Side-chain replacements in a minibinder against zinc D-Ala-D-Ala carboxypeptidase

The target is a zinc D-Ala-D-Ala carboxypeptidase from Bacillota: MLCVKLAKEGQKLSEHFQAKEFACSCCGMVLVHPELLRKLEALRNVVGAPVYITSGYRCPDHNRACGGVENSYHTFGMAADIYSDEKNVNELAEIAENVGFDGIGIYPGQGFVHVDVRGYQDRWEG

The starting design is a 78-residue minibinder: MSREEKRRIIRELIEEMIEDGSDLEALNFAINNSPIPLYDAIKDMLKERGFDPDSFISFEEFVEIFKEVLKEIEEEAQ

Modelled complex:
Amino acid sequence: MLCVKLAKEGQKLSEHFQAKEFACSCCGMVLVHPELLRKLEALRNVVGAPVYITSGYRCPDHNRACGGVENSYHTFGMAADIYSDEKNVNELAEIAENVGFDGIGIYPGQGFVHVDVRGYQDRWEG
Amino acid sequence: MSREEKRRIIRELIEEMIEDGSDLEALNFAINNSPIPLYDAIKDMLKERGFDPDSFISFEEFVEIFKEVLKEIEEEAQ
Repeated sequence: MLCVKLAKEGQKLSEHFQAKEFACSCCGMVLVHPELLRKLEALRNVVGAPVYITSGYRCPDHNRACGGVENSYHTFGMAADIYSDEKNVNELAEIAENVGFDGIGIYPGQGFVHVDVRGYQDRWEG
Repeated sequence: MSREEKRRIIRELIEEMIEDGSDLEALNFAINNSPIPLYDAIKDMLKERGFDPDSFISFEEFVEIFKEVLKEIEEEAQ
């Protein structure tokens, strides 16, 4: 069930994640698919330390401004770009694989991993 | 299916979204500023209930009905 919120300071979505962490930087809207949140919590528990979200929901305008592809899973609340101080991008991607994320993209030059719940497996390096 | 039947089903889906943690204010913002992901989410919910989402409601009718229902829910909460 898609969760639709306006991000407010301190509003929690789950044990380790707040609404603000997923918010579109241009409009403050949060769209979060429950499978994304559930798998992010599973990944967070395996990492055992904070997992940072550099990009969560992107509204269509923001996605276009960032050079994102039309209908990116970020625009549907189904994707997050993440990093960890305790796990490098390869380690983080392996954890993402093991907790069952569908789309996993490694961006070593930018220092993050894209994870999503698209419903079919896709693997890439950006 | 009649407009009233579609409206009743859409209202049930909106109430389900609110029960699952969506904010009424945010749903109003979304329908006015990011309606396409919302329409796709509603189509997924319709599919789960056994409807053919592509024949159930057009995008234009969806936006109209969604806004009407949100206004009703807001007025009922006053």

All structures and binding effects described here are computed, not measured.

The Glu16Asp+Asp23Ala+Ser34Arg mutant should bind the target less tightly than the starting design, which remains the current lead. In the lead, loop residue Asp23 makes a backbone-to-backbone hydrogen bond with target Val4 and a salt bridge with target Lys5, while binder Glu16 and Ser34 only graze the surface. Alanine cannot keep the salt bridge, a plausible cost, but the mutant has no reliable pose to confirm it.

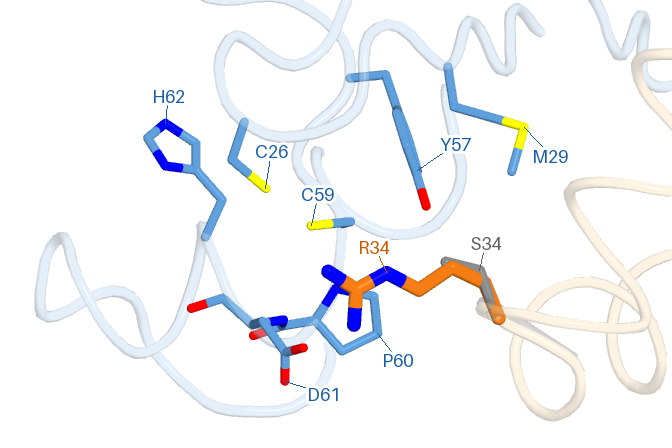
Ser34Arg overlaid on the lead's pose, with the old side chain gray, the new one orange, and target residues including Tyr57, Cys59 and Pro60 blue. These views use one predicted model apiece and draw its polar contacts as dashes; some don't hold up in repeat predictions, and the text doesn't count them.

After Ser22Tyr+Pro37Trp+Ala41Met, the binder is predicted to hold the target more loosely than the current lead does. Binder Ser22 normally hydrogen-bonds to the backbone of target Val4, Ala41 rests on target Leu2, and Pro37 lies near target Leu31 and Thr75. All three replacements add bulk, so crowding is possible, though the mutant cannot be placed with confidence.

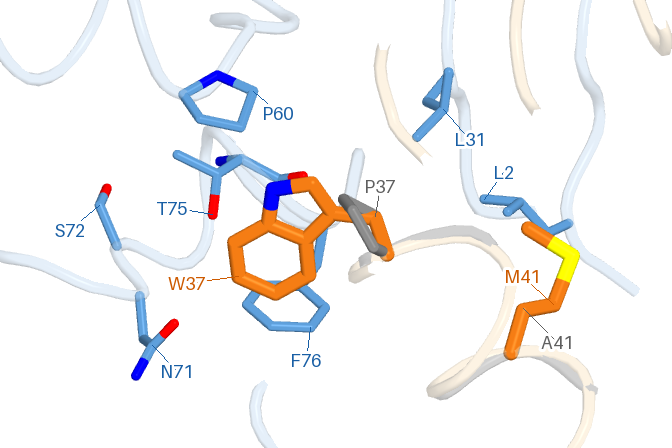
Pro37Trp and Ala41Met overlaid on the lead's pose, near target Leu2, Leu31, Thr75 and Phe76.

If Phe29Ile were made, binding would be expected to improve greatly, and this mutant becomes the current lead. On helix 2, the phenylalanine lies against target Leu6, Cys27 and Met29; isoleucine keeps Leu6 and Met29. Elsewhere, binder Asp23 gains a hydrogen bond to the backbone of target Leu6, Ser34 meets target Pro60, and Ile36 meets target Phe76, although Ala26 loses target Leu6. The smaller hydrophobic side chain may let the whole binder settle more closely.

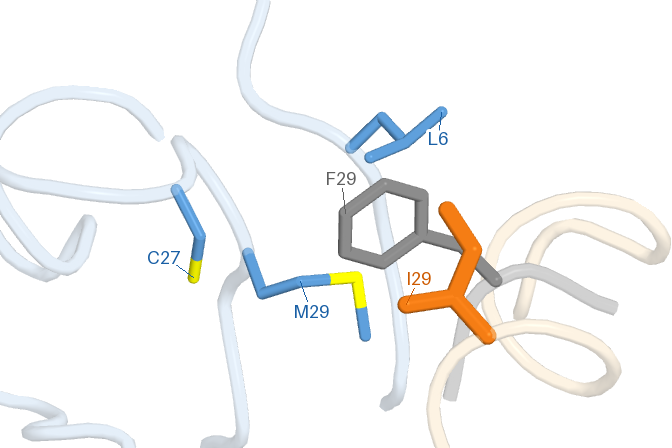
Phe29Ile beside target Leu6, Cys27 and Met29.

The Glu16Lys+Ala26Met+Leu38Arg mutant is modelled to engage the target far less strongly than the current lead. In the lead, Glu16 touches target Met1, Ala26 nestles against target Val4, Lys5 and Met29, and Leu38 skims target Leu2 and Val4. No dependable pose emerges, so the added bulk at 26 and the positive charges near hydrophobic target residues are all suspects.

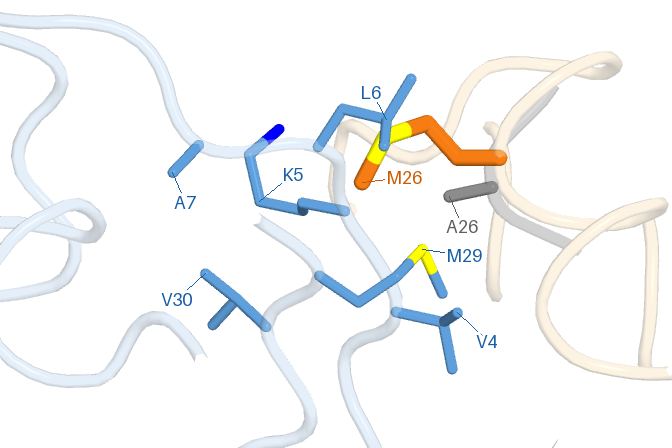
Ala26Met overlaid on the lead's pose, near target Val4, Lys5, Leu6 and Met29.

The Ile36Glu+Asp40Gly+Met45Val mutant should bind more tightly than the current lead, and all three helix 3 replacements are carried forward. Glu36 lies on target Phe76 as isoleucine did, Val45 keeps the contact with target Met1, and Gly40 gives up the aspartate's contact with Phe76. On helix 1, binder Leu13 and Met17 now reach target Met1 and Leu2, respectively. That extra hydrophobic packing may explain the gain, but no single replacement can be credited.

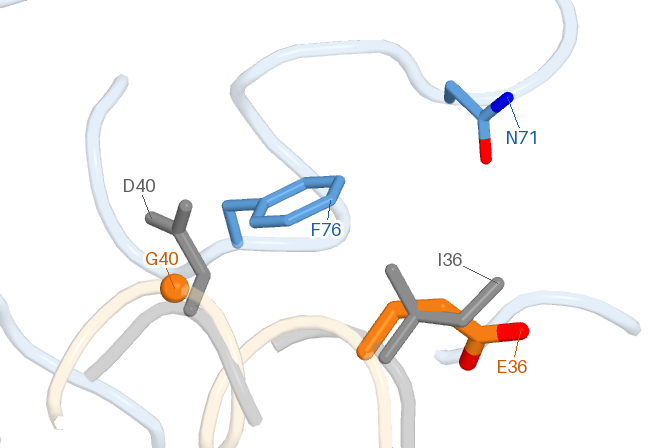
Ile36Glu and Asp40Gly with target Asn71 and Phe76.

After Asp20Ile+Ser22Tyr+Leu27Val, the binder is expected to hold on far more loosely than the current lead does. It also adopts a different pose. Binder Ser22 and Leu27 originally contact target Val4; now Tyr22 hydrogen-bonds to target Tyr57 and the Thr75 backbone, and Val27 has no stable partner. Position 20 moves from the edge of target Met1 to Cys59 and Asp61. These new contacts apparently do not make up for the original grip around Val4.

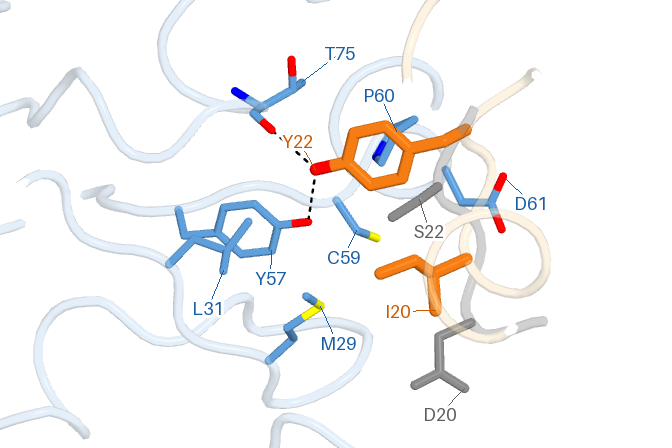
Ser22Tyr and Asp20Ile, with the old binder overlaid on the new pose, near target Tyr57, Cys59, Pro60, Asp61 and Thr75.

If Ala41Ser were made, predicted binding would be about the same, so the current lead keeps alanine. This helix 3 position trades packing against target Leu2 for a hydrogen bond to its backbone. A hydroxyl must shed water to form such a bond, which may cancel the benefit.

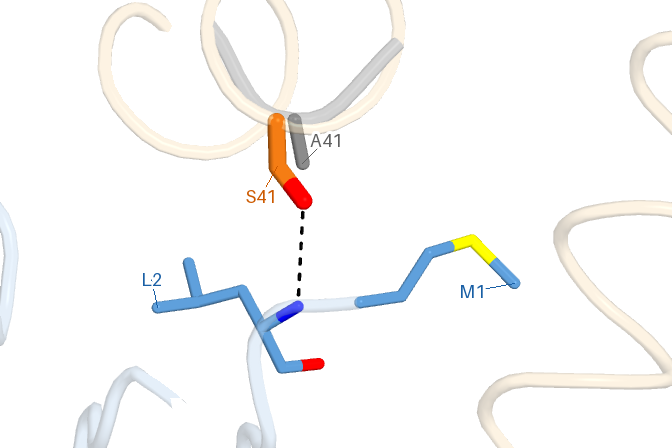
Ala41Ser beside target Met1 and Leu2.

The Asp23Met+Ser34Tyr+Pro37Trp mutant is predicted to engage the target far less strongly than the current lead. Methionine cannot reproduce the polar side-chain bonds from binder Asp23 to target Lys5 and Leu6. Large rings also arrive where Ser34 meets target Pro60 and where Pro37 now rests on target Leu31 and Phe76. With no trustworthy pose, lost bonds and crowding cannot be told apart.

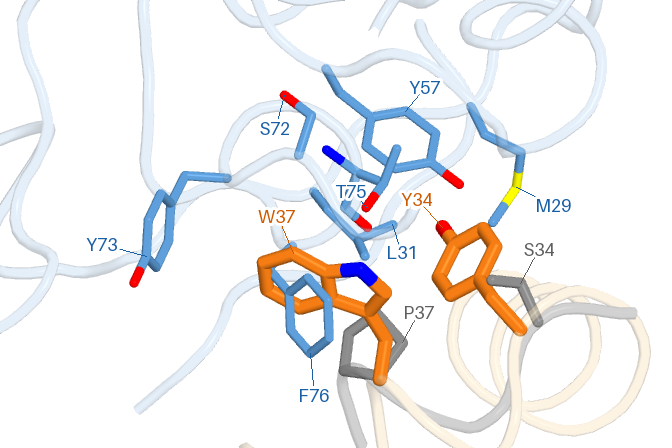
Pro37Trp and Ser34Tyr overlaid on the lead's pose, near target Leu31, Tyr57, Thr75 and Phe76.

The Asp23Glu mutant should bind far less tightly than the current lead. The charge is unchanged, yet one extra methylene leaves the binder without a well-defined pose. Aspartate seems to have just the reach to pair with target Lys5 and the Leu6 backbone while its own backbone stays bonded to target Val4.

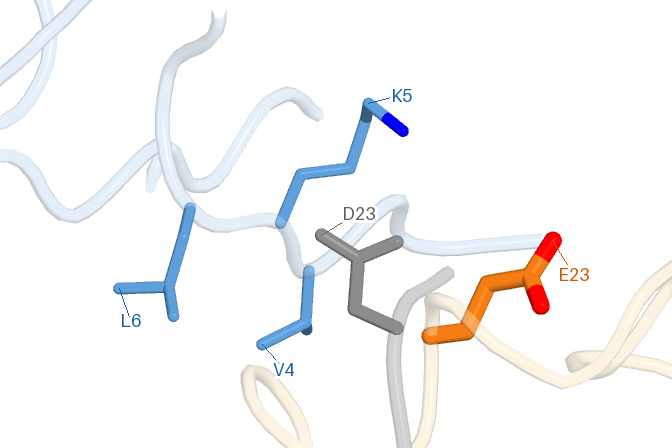
Asp23Glu overlaid on the lead's pose, beside target Val4, Lys5 and Leu6.

After Asp20Glu+Gly40Val+Asp44Glu, the binder is computed to hold the target more tightly, and this mutant becomes the current lead. Both aspartates only brush the target, whereas Glu20 hydrogen-bonds to the backbone of target Met1 and Glu44 to target His33. Val40 puts a nonpolar surface against target Phe76, where glycine offers none. Here longer acids appear to close gaps, though the gain belongs to the three replacements together.

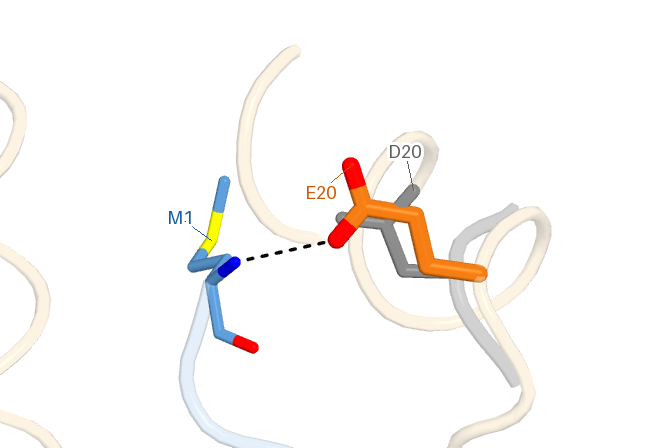
Asp20Glu beside target Met1.

If Leu13Tyr+Ser22Asn+Ala30Gly were made, modelled binding would be severely compromised relative to the current lead. Binder Leu13 covers target Met1, Ser22 bonds to target Val4, and Ala30 lies at the fringe of target Val4 and Met29. Asparagine may misplace the loop's hydrogen bond and glycine may loosen helix 2, but there is no reliable structure to test either idea.

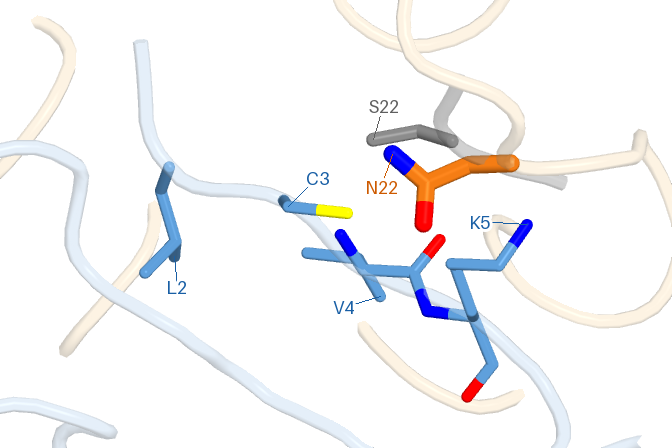
Ser22Asn overlaid on the lead's pose, near target Leu2, Cys3, Val4 and Lys5.

The Leu13Met+Ala30Leu+Ser34Arg mutant is expected to engage the target about as strongly as the current lead, and is not kept. Met13 stays on target Met1, and Leu30 extends to target Val4 and Leu31. Arg34 retains target Pro60, adds Phe76, and hydrogen-bonds to Asn71 and Thr75. Binder Met17 also gains target Val4, but Ile29 loses target Leu6 and Met29, which may offset the additions.

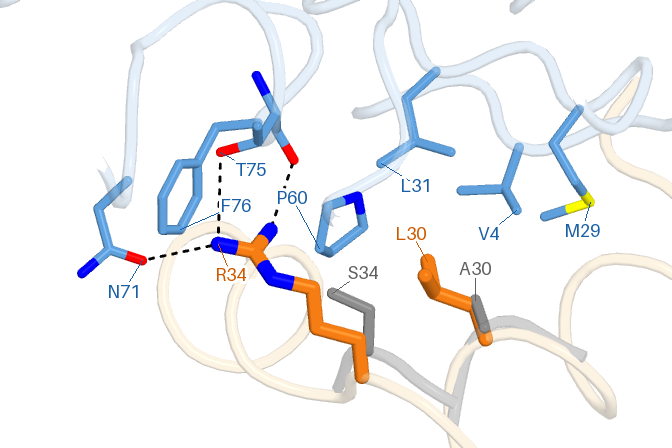
Ser34Arg and Ala30Leu with target Val4, Leu31, Pro60, Asn71, Thr75 and Phe76.

The Leu13Val+Ile29Arg+Leu38Tyr mutant should bind far less tightly than the current lead. Arginine brings a charge to the spot where binder Ile29 meets the nonpolar target residues Leu6 and Met29. Valine shortens the side chain covering target Met1, and tyrosine adds bulk near target Leu2 and Val4. Any of these could be costly, and the pose is too uncertain to single one out.

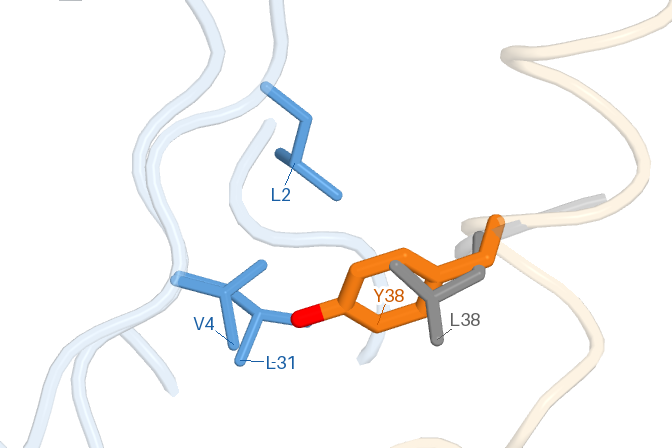
Leu38Tyr overlaid on the lead's pose, near target Leu2, Val4 and Leu31.

After Ala30Leu alone, the binder is predicted to hold on about as tightly as the current lead, which stays unchanged. Leucine presses on target Val4, Met29 and Leu31, where alanine hardly reaches the first two. There seems to be room at this helix 2 position, but the contacts do not explain why filling it brings no benefit.

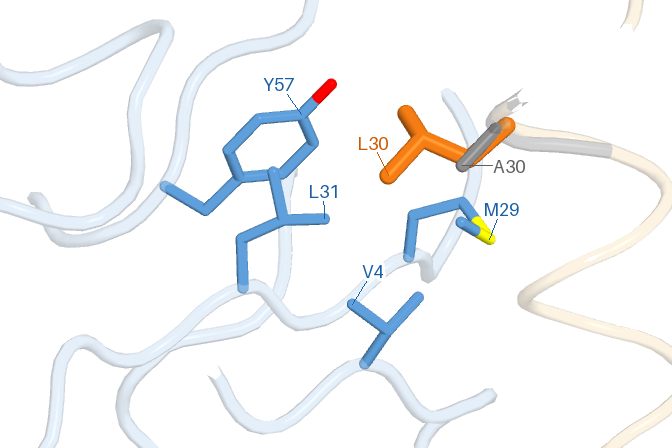
Ala30Leu beside target Val4, Met29, Leu31 and Tyr57.

If Ala26Met were made on its own, binding would be expected to fall far below that of the current lead. Methionine keeps alanine's contacts with target Val4 and Lys5 and exchanges target Met29 for Leu6. Around it, binder Gly21 loses its backbone hydrogen bond to target Lys5, Asp23 loses its salt bridge to the same lysine, and Glu25 comes off target Leu6. Binder Ser22 gains a bond to the backbone of target Leu2, apparently too little to compensate. The larger side chain on helix 2 probably wedges the neighboring loop out of place.

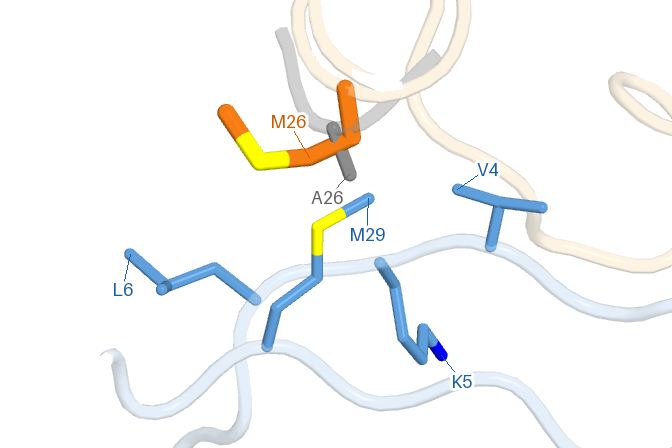
Ala26Met beside target Val4, Lys5, Leu6 and Met29.

The Met17Ile+Leu38Ser+Val45Leu mutant is computed to engage the target far less strongly than the current lead. Binder Met17 lies against target Met1 and Leu2, but isoleucine only skims them. Ser38 keeps a faint contact with target Leu2 and drops the one with Val4, while Leu45 has no lasting contact. Binder Leu13 and Glu20 also let go of target Met1, and Ile29 leaves target Leu6. The enclosure around the target's first two residues seems to open up, though no one replacement can be blamed.

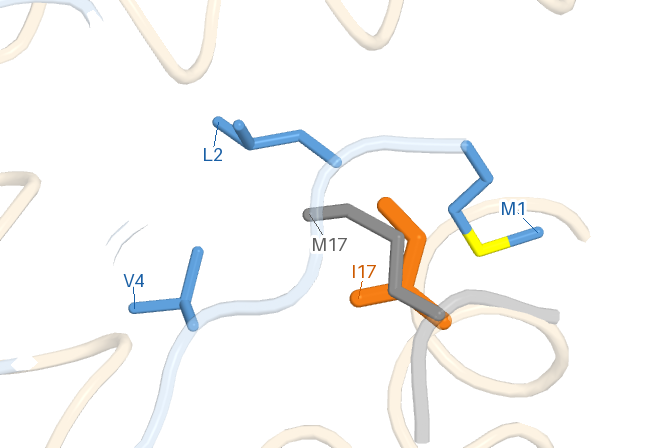
Met17Ile near target Met1, Leu2 and Val4.

The Glu75Arg mutant should bind about as well as the current lead, and is not carried forward. Neither side chain at this helix 4 position makes a stable contact with the target, which is probably why reversing the charge matters so little.

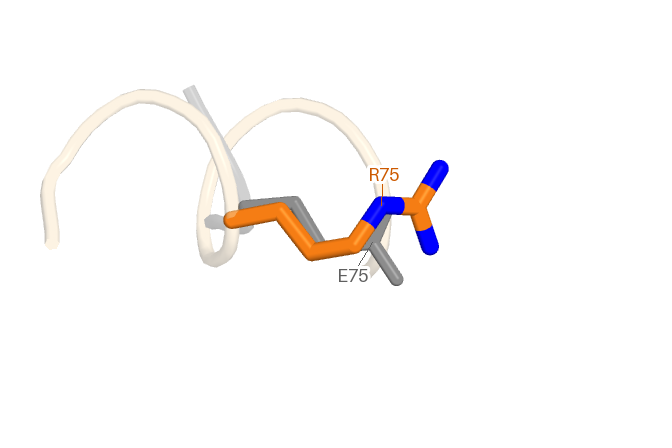
Glu75Arg, with no target residue close enough to be drawn.

After Ser22Val+Ala26Ile+Pro37Val, the binder is modelled to hold the target far more loosely than the current lead does. Valine lacks the hydroxyl that binder Ser22 offers to the backbone of target Val4, isoleucine enlarges the closely packed position 26, and the proline ring against target Leu31 and Phe76 is gone. Crowding at 26 would agree with the Ala26Met result, but without a credible pose this remains an inference.

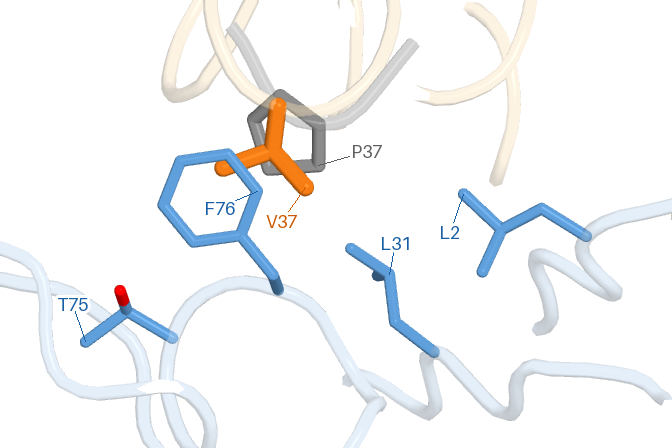
Pro37Val overlaid on the lead's pose, near target Leu2, Leu31, Thr75 and Phe76.

The best design overall differs from the start by Asp20Glu+Phe29Ile+Ile36Glu+Asp40Val+Asp44Glu+Met45Val. It is predicted to bind far more tightly than the starting design, and its interface is modelled with confidence.

Its sequence is: MSREEKRRIIRELIEEMIEEGSDLEALNIAINNSPEPLYVAIKEVLKERGFDPDSFISFEEFVEIFKEVLKEIEEEAQ

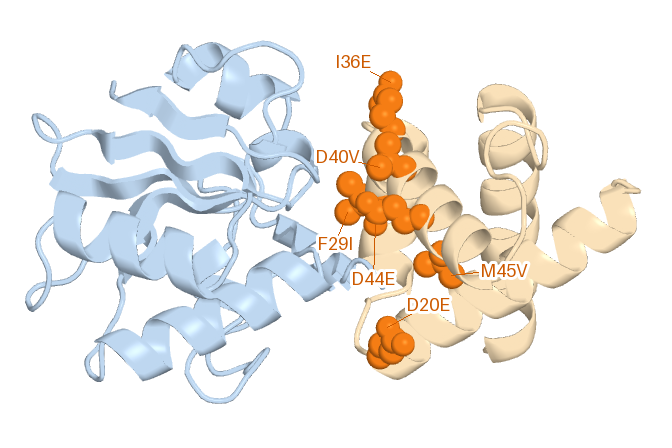
The final complex, with the target pale blue, the binder pale orange, and the side chains that differ from the start as orange spheres.

The predictions favor a binder that fits closely around target residues Met1 to Leu6. The loop of Gly21, Ser22 and Asp23 supplies hydrogen bonds and a salt bridge to target Val4, Lys5 and Leu6. Position 23 calls for aspartate, since even glutamate fares far worse, and every mutant that replaces Ser22 loses ground, though always alongside other changes. On helix 2, the predictions favor a small alanine at 26 and isoleucine over phenylalanine at 29, the only replacement to give a large gain alone.

Around that core, the favored design encloses target Met1 and Leu2 with nonpolar Leu13, Met17, Ala41 and Val45, covers target Phe76 with Glu36, Pro37 and Val40, and uses glutamates at 20 and 44 to reach the target Met1 backbone and His33. Support for these choices comes mostly from combined replacements. Leucine at 30, serine at 41 and arginine at 75 are tolerated without predicted benefit, so added contacts alone are not enough. The predictions argue against altering the loop or enlarging position 26, and less directly against tryptophan at 37 or positive charges at 29 and 38, which face hydrophobic target residues.